Side-chain substitutions in a minibinder against PhnG

The starting design is a 64-residue minibinder that the modelling cannot place on its target with any confidence. That target is PhnG, a subunit of alpha-D-ribose 1-methylphosphonate 5-triphosphate synthase from Acidithiobacillus.

Target sequence: MPNSTTPIPHSVAQRPDWMRELAVASLEDIQMISATVKSWPNYQILAGPELGSIMIYGRIAGNGSPFPVGECSITRCMVEDAQGHTGYSWILGQETERALWAARWDALLQDSAHFQDLWHRTIQPLQQKRLRNEQAVADKMQRTQVQFFSMENMRA

Starting design: MIELIIADGRVRYYKDGRLLGVVPLAEVRNAQDALVLLTARFPDADDNEKPTPEERAVIEADEQ

Predicted complex (target, then binder):
């Protein structure tokens, strides 16, 4: 479900939702929904897909200096499609194929004429699958509100 | 090089030493989610050397 229930077409506020689903969906699931698109717009790669890294630091609240927590691989990609939309992806891990797909999807979903159909047919099912999985884990685990240091999720 | 600094209930995003943006830690579940929020809120940050006015305001506020 989008962040807004109004009839307004997609917006910047809705883009984090589809970008989240695209970044965590398996390659198999991304390929499956991609096959349902009748005709993909042509696109040009503006950057990547290329590997890089991020450094994560923590700081004890107050006046401490930041200290390194870890370094993670990332894959990023940027495309522009023939409709003029720029799509981005940043995916933790060495995920060149997923990053390209995610960037192309990000550009495609910016087309307001097709957003509602694409959302209901593809993004919403991915979101519901993720939410069911998260609920099952939460029911079995301690419910800590912020678990940014749970780095296992970064290797997907 | 991208750097994430987690402190004071916030995640700060840096590229090559320049602050690109800040999100509340409460809005993120993990590092992947933080990257999603960065790209969605600052869509040109990765490939644009010039910060947007909104990004600039956040950067200036956090540098004090």
């Amino acid at each position: 479900m989008p962040n807004s229930t109004t009839p307004i077409p997609h917006s910047v506020a809705q883009r984090p939702d589809w970008m989240r689903e695209l970044a965590v969906a398996s390659l198999e699931d991304i390929q499956m929904i991609s096959a349902t698109v009748k005709s993909w717009p042509n696109y040009q790669i503006l950057a990547g897909p290329e590997l890089g890294s991020i450094m994560i630091y923590g700081r004890i609240a107050g006046n401490g200096s930041p200290f390194p927590v870890g370094e993670c691989s990332i894959t990023r990609c940027m495309v522009e499609d023939a409709q003029g939309h720029t799509g981005y992806s940043w995916i933790l891990g060495q995920e060149t194929e997923r990053a390209l797909w995610a960037a192309r999807w990000d550009a495609l979903l910016q087309d307001s004429a097709h957003f509602q159909d694409l959302w209901h047919r593809t993004i919403q099912p991915l979101q519901q699958k993720r939410l069911r999985n998260e609920q099952a884990v939460a029911d079995k685990m301690q419910r800590t509100q912020v678990q940014f240091f749970s780095m296992e999720n970064m290797r997907a | 090089m991208i750097e994430l600094i987690i402190a004071d209930g916030r995640v700060r995003y840096y590229k090559d030493g320049r602050l690109l943006g800040v999100v509340p830690l409460a809005e993120v579940r993990n590092a992947q989610d933080a990257l999603v929020l960065l790209t969605a809120r600052f869509p040109d940050a990765d490939d644009n050397e010039k910060p947007t006015p909104e990004e600039r305001a956040v950067i200036e506020a956090d540098e004090q």

Every structure and every effect on binding here is a computed estimate, presumably sensible but never measured. Each mutant is made from, and compared with, the current lead, meaning the best design up to that point.

1. What happens with I2Q, in the binder's first strand? Prediction: The modelled interaction gets much stronger, and this mutant becomes the current lead. The binder now takes up a definite position, with Gln2 resting on the target's Ile54 and forming a backbone-to-backbone hydrogen bond with its Met55, as paired strands do. Isoleucine has the same backbone groups, so that bond alone cannot explain the gain. Perhaps this spot prefers a flexible side chain with a polar tip.

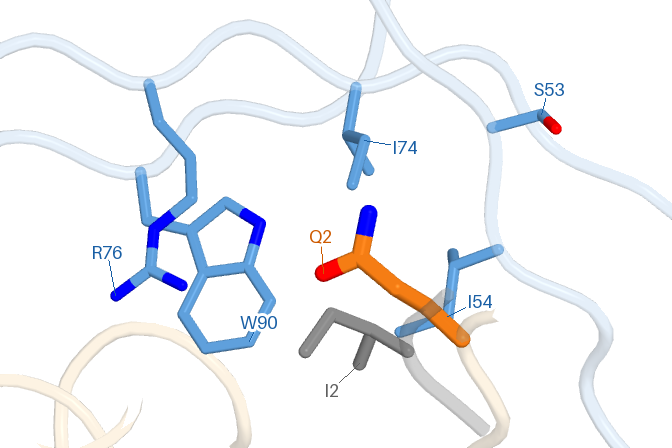
I2Q beside target Ser53, Ile54 and Arg76, with the old side chain gray, the new one orange and target residues blue. Throughout, dashed lines are the polar contacts of just the one model drawn; the text goes by what most predictions agree on, which may be fewer bonds.

2. Does a positive charge at the same position, Q2K, make a difference? Prediction: Computed affinity is about the same, so Gln2 stays. Lysine keeps both contacts with target Ile54 and Met55, which fits the idea that a long, polar-tipped side chain is enough. Elsewhere, binder Asp47 gains a salt bridge to target Arg76, while binder Arg29 approaches the like-charged Arg130 of the target.

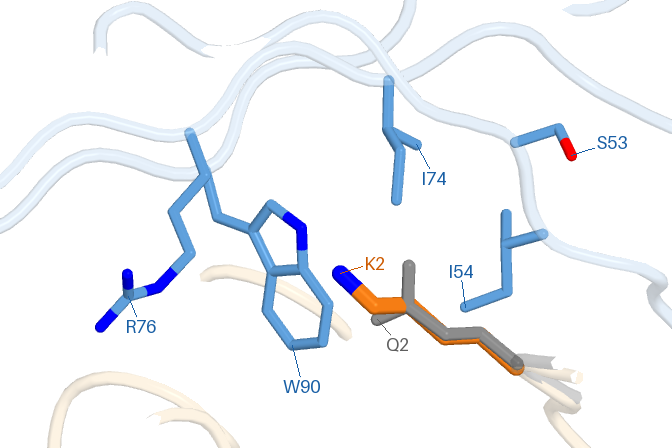
Q2K next to target Ser53, Ile54 and Arg76.

3. What does D46G do in the binder's second helix? Prediction: The modelled interaction hardly changes, and the current lead stands. Asp46 lies against target Arg76 and forms a salt bridge with it, whereas glycine only grazes it. Binder Met1 also picks up a contact with target Met55. The salt bridge seems to be worth little on balance, as is common for charges exposed to water.

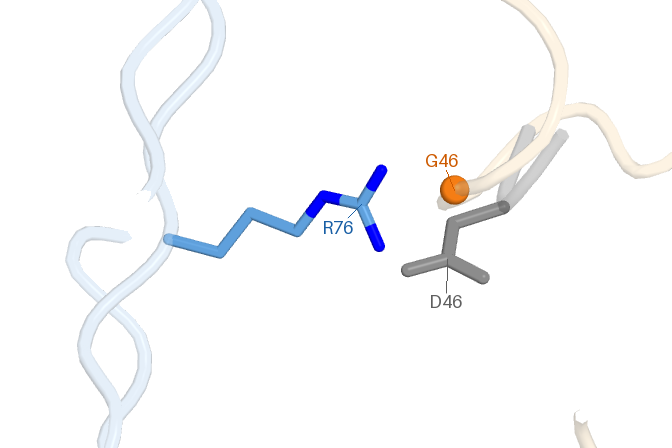
D46G and the target's Arg76.

4. And one residue along, what of D47F? Prediction: Predicted affinity increases, and Phe47 is carried forward. The aspartate has no lasting partner in the current lead, but the ring lies across target Arg76, Cys77, Met78 and Tyr88. Covering this largely nonpolar stretch of sheet probably outweighs the packing lost between binder Asp33 and target Arg20, and between binder Asp46 and target Arg76.

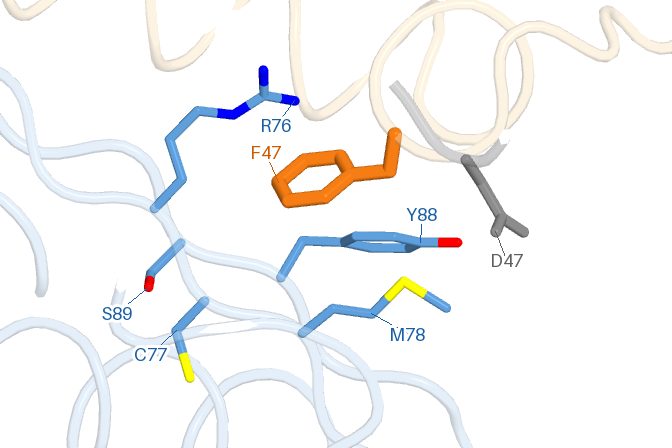
D47F among target Arg76, Cys77, Met78 and Tyr88.

5. How does the binder's first helix respond to A31I? Prediction: Modelled affinity holds level, and Ala31 remains. Alanine touches target Phe148, while isoleucine meets target Ile56 and Leu92 instead. One hydrophobic contact may simply be replacing another. Additions elsewhere, including a salt bridge from binder Asp8 to target Arg59, bring no net benefit.

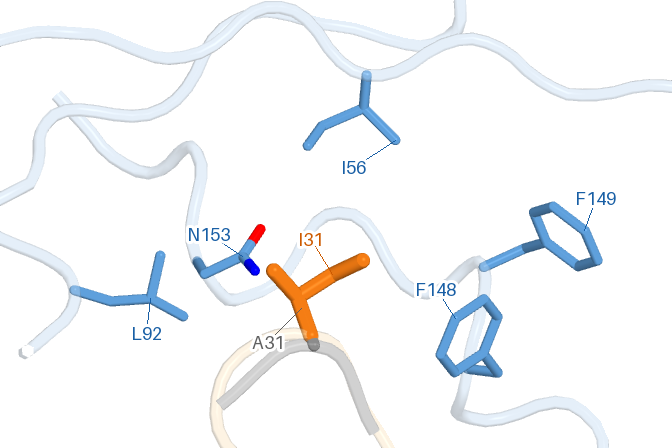
A31I with target Ile56, Leu92 and Phe148.

6. What follows from G9L, in a binder loop? Prediction: The modelled interaction gets far weaker, and the substitution is dropped. Gly9 makes no consistent contact with the target, yet with leucine the binder can no longer be placed reliably. Glycine allows backbone angles that other residues resist, so the loop may need it in order to turn.

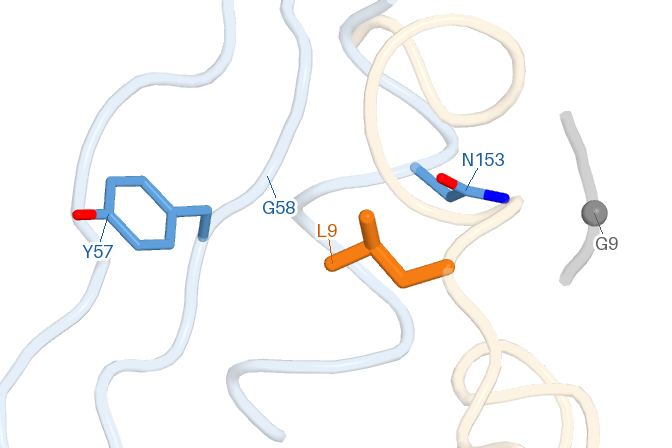
G9L overlaid on the current lead's pose, near target Tyr57, Gly58 and Asn153.

7. Back in the first helix, what is the effect of A34V? Prediction: Predicted affinity decreases, so Ala34 is kept. Neither residue holds a contact with the target, and the interface therefore offers no explanation. Valine branches close to the backbone and suits helices less well than alanine, which could disturb the binder's own fold.

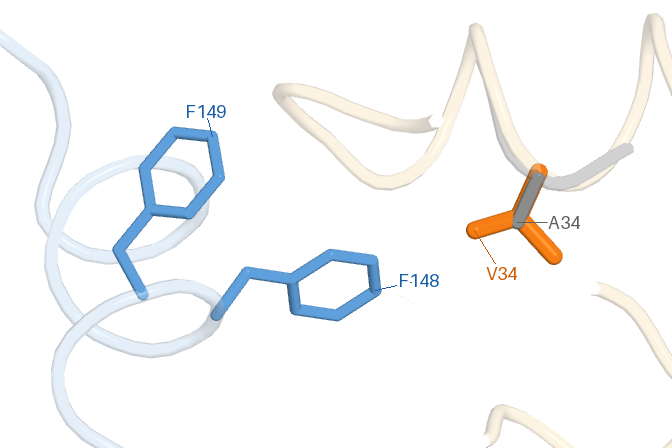
A34V with target Phe148 and Phe149.

8. What if Q32S shortens a polar side chain in that helix? Prediction: There is little change in the modelled interaction, and the current lead keeps Gln32. Glutamine leans on target Ala23 and hydrogen-bonds to the backbone of target Trp90 and Leu92, while serine just sits against Leu92. Those bonds may do little more than repay the cost of taking the amide out of water.

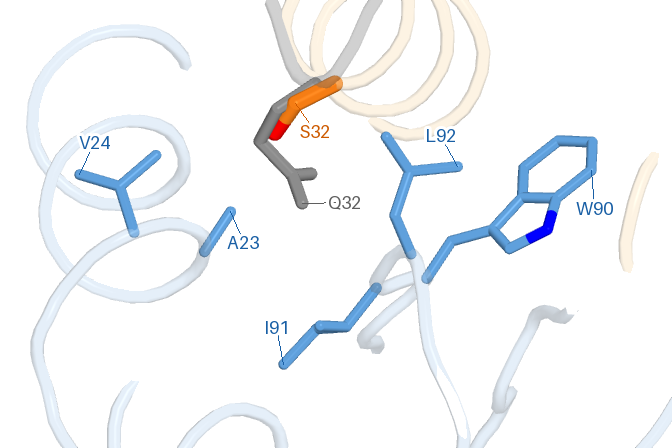
Q32S near target Ala23, Trp90 and Leu92.

9. How does V11M, in the binder's second strand, fare? Prediction: Computed affinity decreases sharply, and Val11 stays. Neither side chain engages the target steadily. The mutant even adds contacts elsewhere, such as a hydrogen bond from binder Asp44 to target Tyr88, so contacts do not account for the loss. Valine favors strands and may be supporting the binder's sheet.

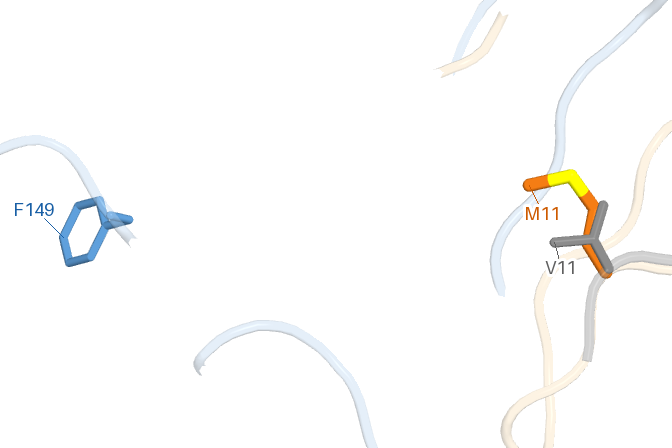
V11M and the target's Phe149.

10. Returning to position 46, what does D46I bring? Prediction: The modelled interaction gets stronger, making this mutant the current lead. The salt bridge to target Arg76 gives way to isoleucine lying against target Trp90, and binder Asn48 now reaches target Met78. Removing the aspartate with glycine is neutral, albeit in an earlier lead, so the gain likely comes from the new nonpolar packing more than from losing the charge.

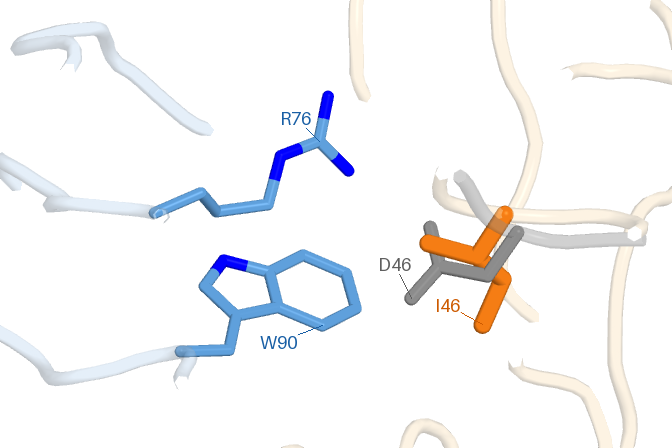
D46I beside target Arg76 and Trp90.

11. With Ile46 in place, what comes of F47T? Prediction: A decrease in predicted affinity leaves Phe47 where it is. The ring spans target Arg76, Met78, Tyr88 and Ser89, whereas threonine reaches only Tyr88. Binder Tyr13, Pro43 and Asn48 lose contacts too. Together with the aspartate result, this suggests that the site rewards a broad hydrophobic side chain.

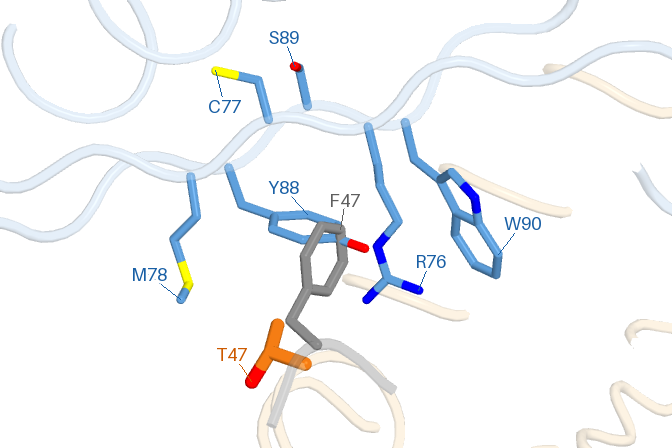
F47T among target Arg76, Met78, Tyr88 and Ser89.

12. What happens when L25R puts a charge in a binder loop? Prediction: The modelled interaction is about as strong as before, and the substitution is not adopted. Leucine nestles against target Ile60 and Phe67, while arginine finds no regular partner. New contacts, binder Ile5 with target Pro66 and binder Asp8 with target Arg59, may compensate, or the leucine may contribute little to begin with.

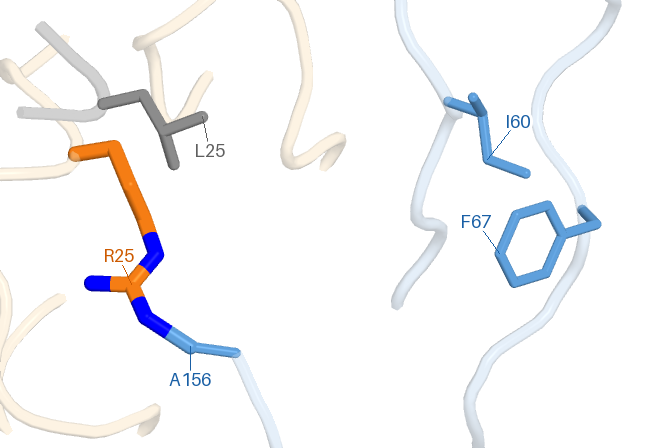
L25R with target Ile60 and Phe67.

13. In the first strand, does I5M change anything? Prediction: Expected affinity barely moves, and Ile5 is retained. Both residues lie on target Tyr57, and the longer methionine extends to target Pro66. Binder Ile6 gains a contact with target Ile56, but binder Gln2 loses its hydrogen bond to the backbone of target Ser53. These shifts may cancel.

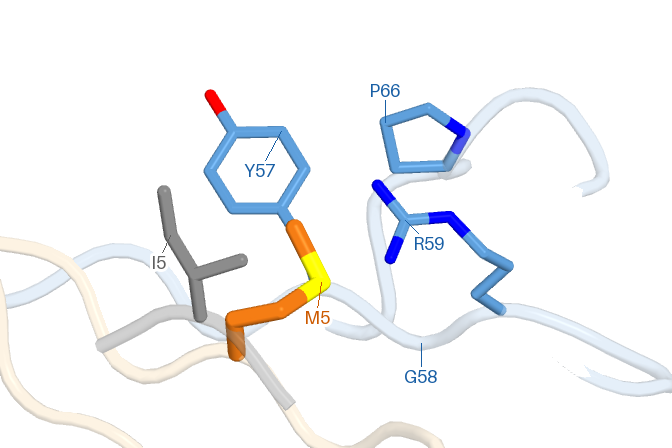
I5M beside target Tyr57 and Pro66.

14. What about an acid there, I5E? Prediction: The modelled interaction is essentially unchanged, as is the current lead. Glutamate preserves the contact with target Tyr57 and adds a salt bridge to target Arg59. Meanwhile binder Gln2 lets go of target Ser53, and binder Asn48 of target Met78. Position 5 appears to accept varied side chains that can lie along the tyrosine.

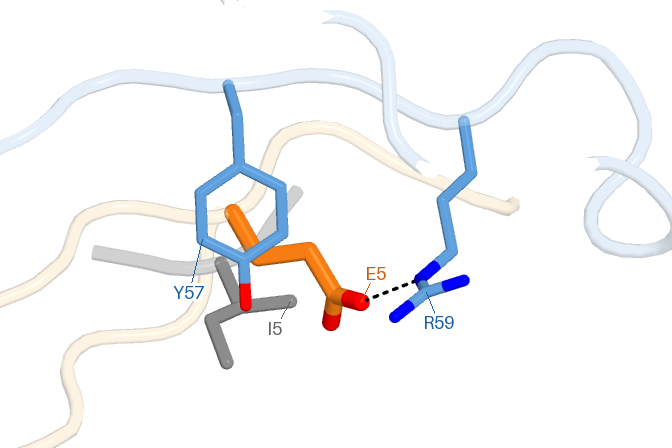
I5E beside target Tyr57 and Arg59.

15. Next door, how does I6W turn out? Prediction: Predicted affinity stays roughly where it is, so Ile6 remains. Tryptophan gives up isoleucine's packing against target Ile60 and Phe67 but keeps the backbone hydrogen bonds to target Tyr57 and Arg59. Strand pairing plausibly matters more here than the side chain does.

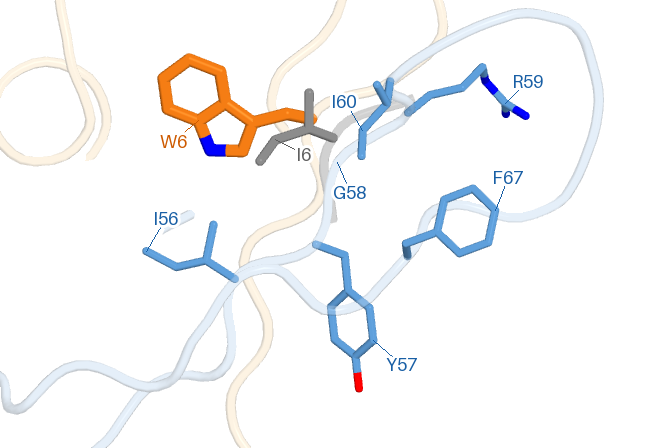
I6W with target Tyr57, Arg59, Ile60 and Phe67.

16. What results from L35K, in the first helix? Prediction: The modelled interaction becomes much weaker, and the mutant is set aside. Leu35 sits on target Trp90 and Leu92, and with lysine the binder has no dependable placement at all. The likely cause is the cost of burying a charge against this hydrophobic surface.

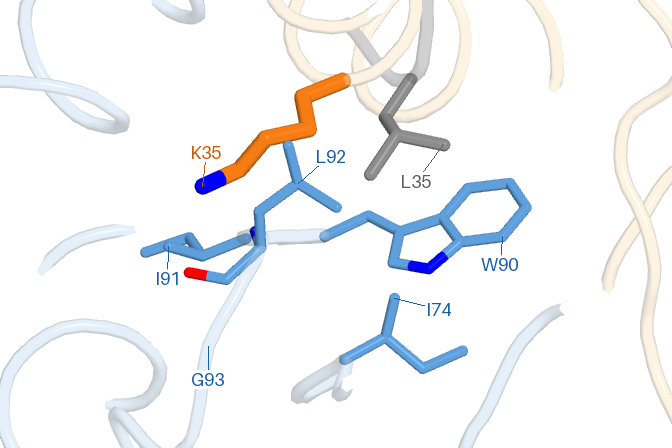
L35K overlaid on the current lead's pose, near target Trp90 and Leu92.

17. Where does N30S, in the loop before that helix, leave the design? Prediction: Computed affinity is much the same, and Asn30 stays. Asparagine only brushes target Phe67, and serine makes equally faint contact with target Phe148 and Phe149. Swapping small polar residues at the fringe of the interface presumably puts little at stake.

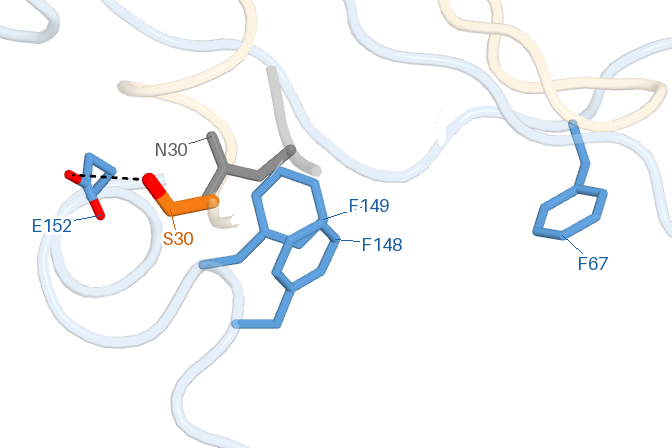
N30S near target Phe67, Phe148 and Phe149.

18. What does exchanging an amide for an acid, Q32E, do? Prediction: Predicted affinity decreases, and the current lead stands. Glutamate touches target Val24 and Leu92 but lacks glutamine's hydrogen bonds to the backbone of target Trp90 and Leu92, while contacts elsewhere both come and go. Serine forgoes those same bonds without penalty, so the likelier trouble is a negative charge near backbone carbonyls and nonpolar side chains.

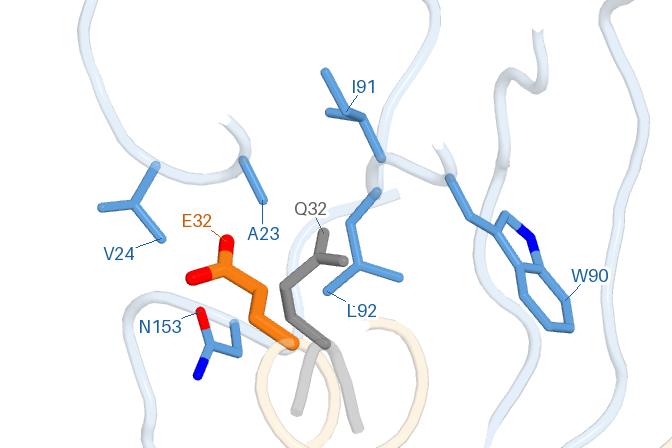
Q32E near target Val24, Trp90 and Leu92.

The best design overall is mutant 10, which carries I2Q, D47F and D46I. Its interface is modelled with confidence, and its predicted affinity is far higher than that of the start.

Final design: MQELIIADGRVRYYKDGRLLGVVPLAEVRNAQDALVLLTARFPDAIFNEKPTPEERAVIEADEQ

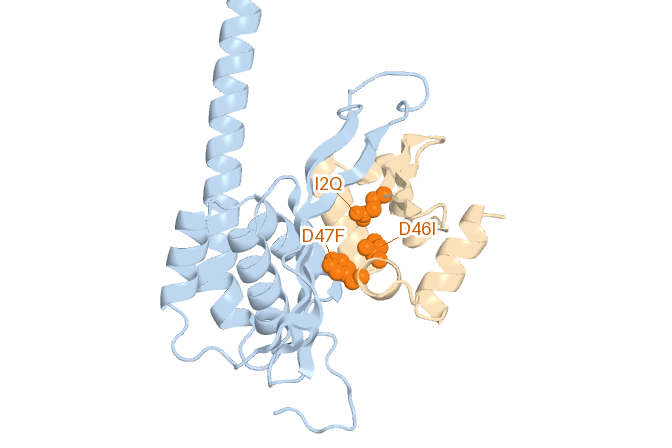
The whole final complex, with the target pale blue, the binder pale orange and the side chains that differ from the start as orange spheres.

What, then, does this target want from a binder? The predictions favor a first strand whose residues 2, 4 and 6 pair with the backbone of target Met55, Tyr57 and Arg59. Position 2 does well with a long, polar-tipped side chain, either glutamine or lysine, while positions 5 and 6 tolerate the alternatives tried.

They also favor hydrophobic cover for the target's sheet: leucine at binder position 35 over Trp90 and Leu92, isoleucine at 46 on Trp90, and a large ring at 47 across Arg76, Met78 and Tyr88. Position 32 is best left neutral, as glutamine or serine.

The predictions argue against lysine at 35, an acid at 32 and a small polar residue at 47, and they show no net reward in mutants that add salt bridges. They also favor keeping the binder's Gly9, Val11 and Ala34, which have no steady hold on the target but may maintain the shape that presents the interface.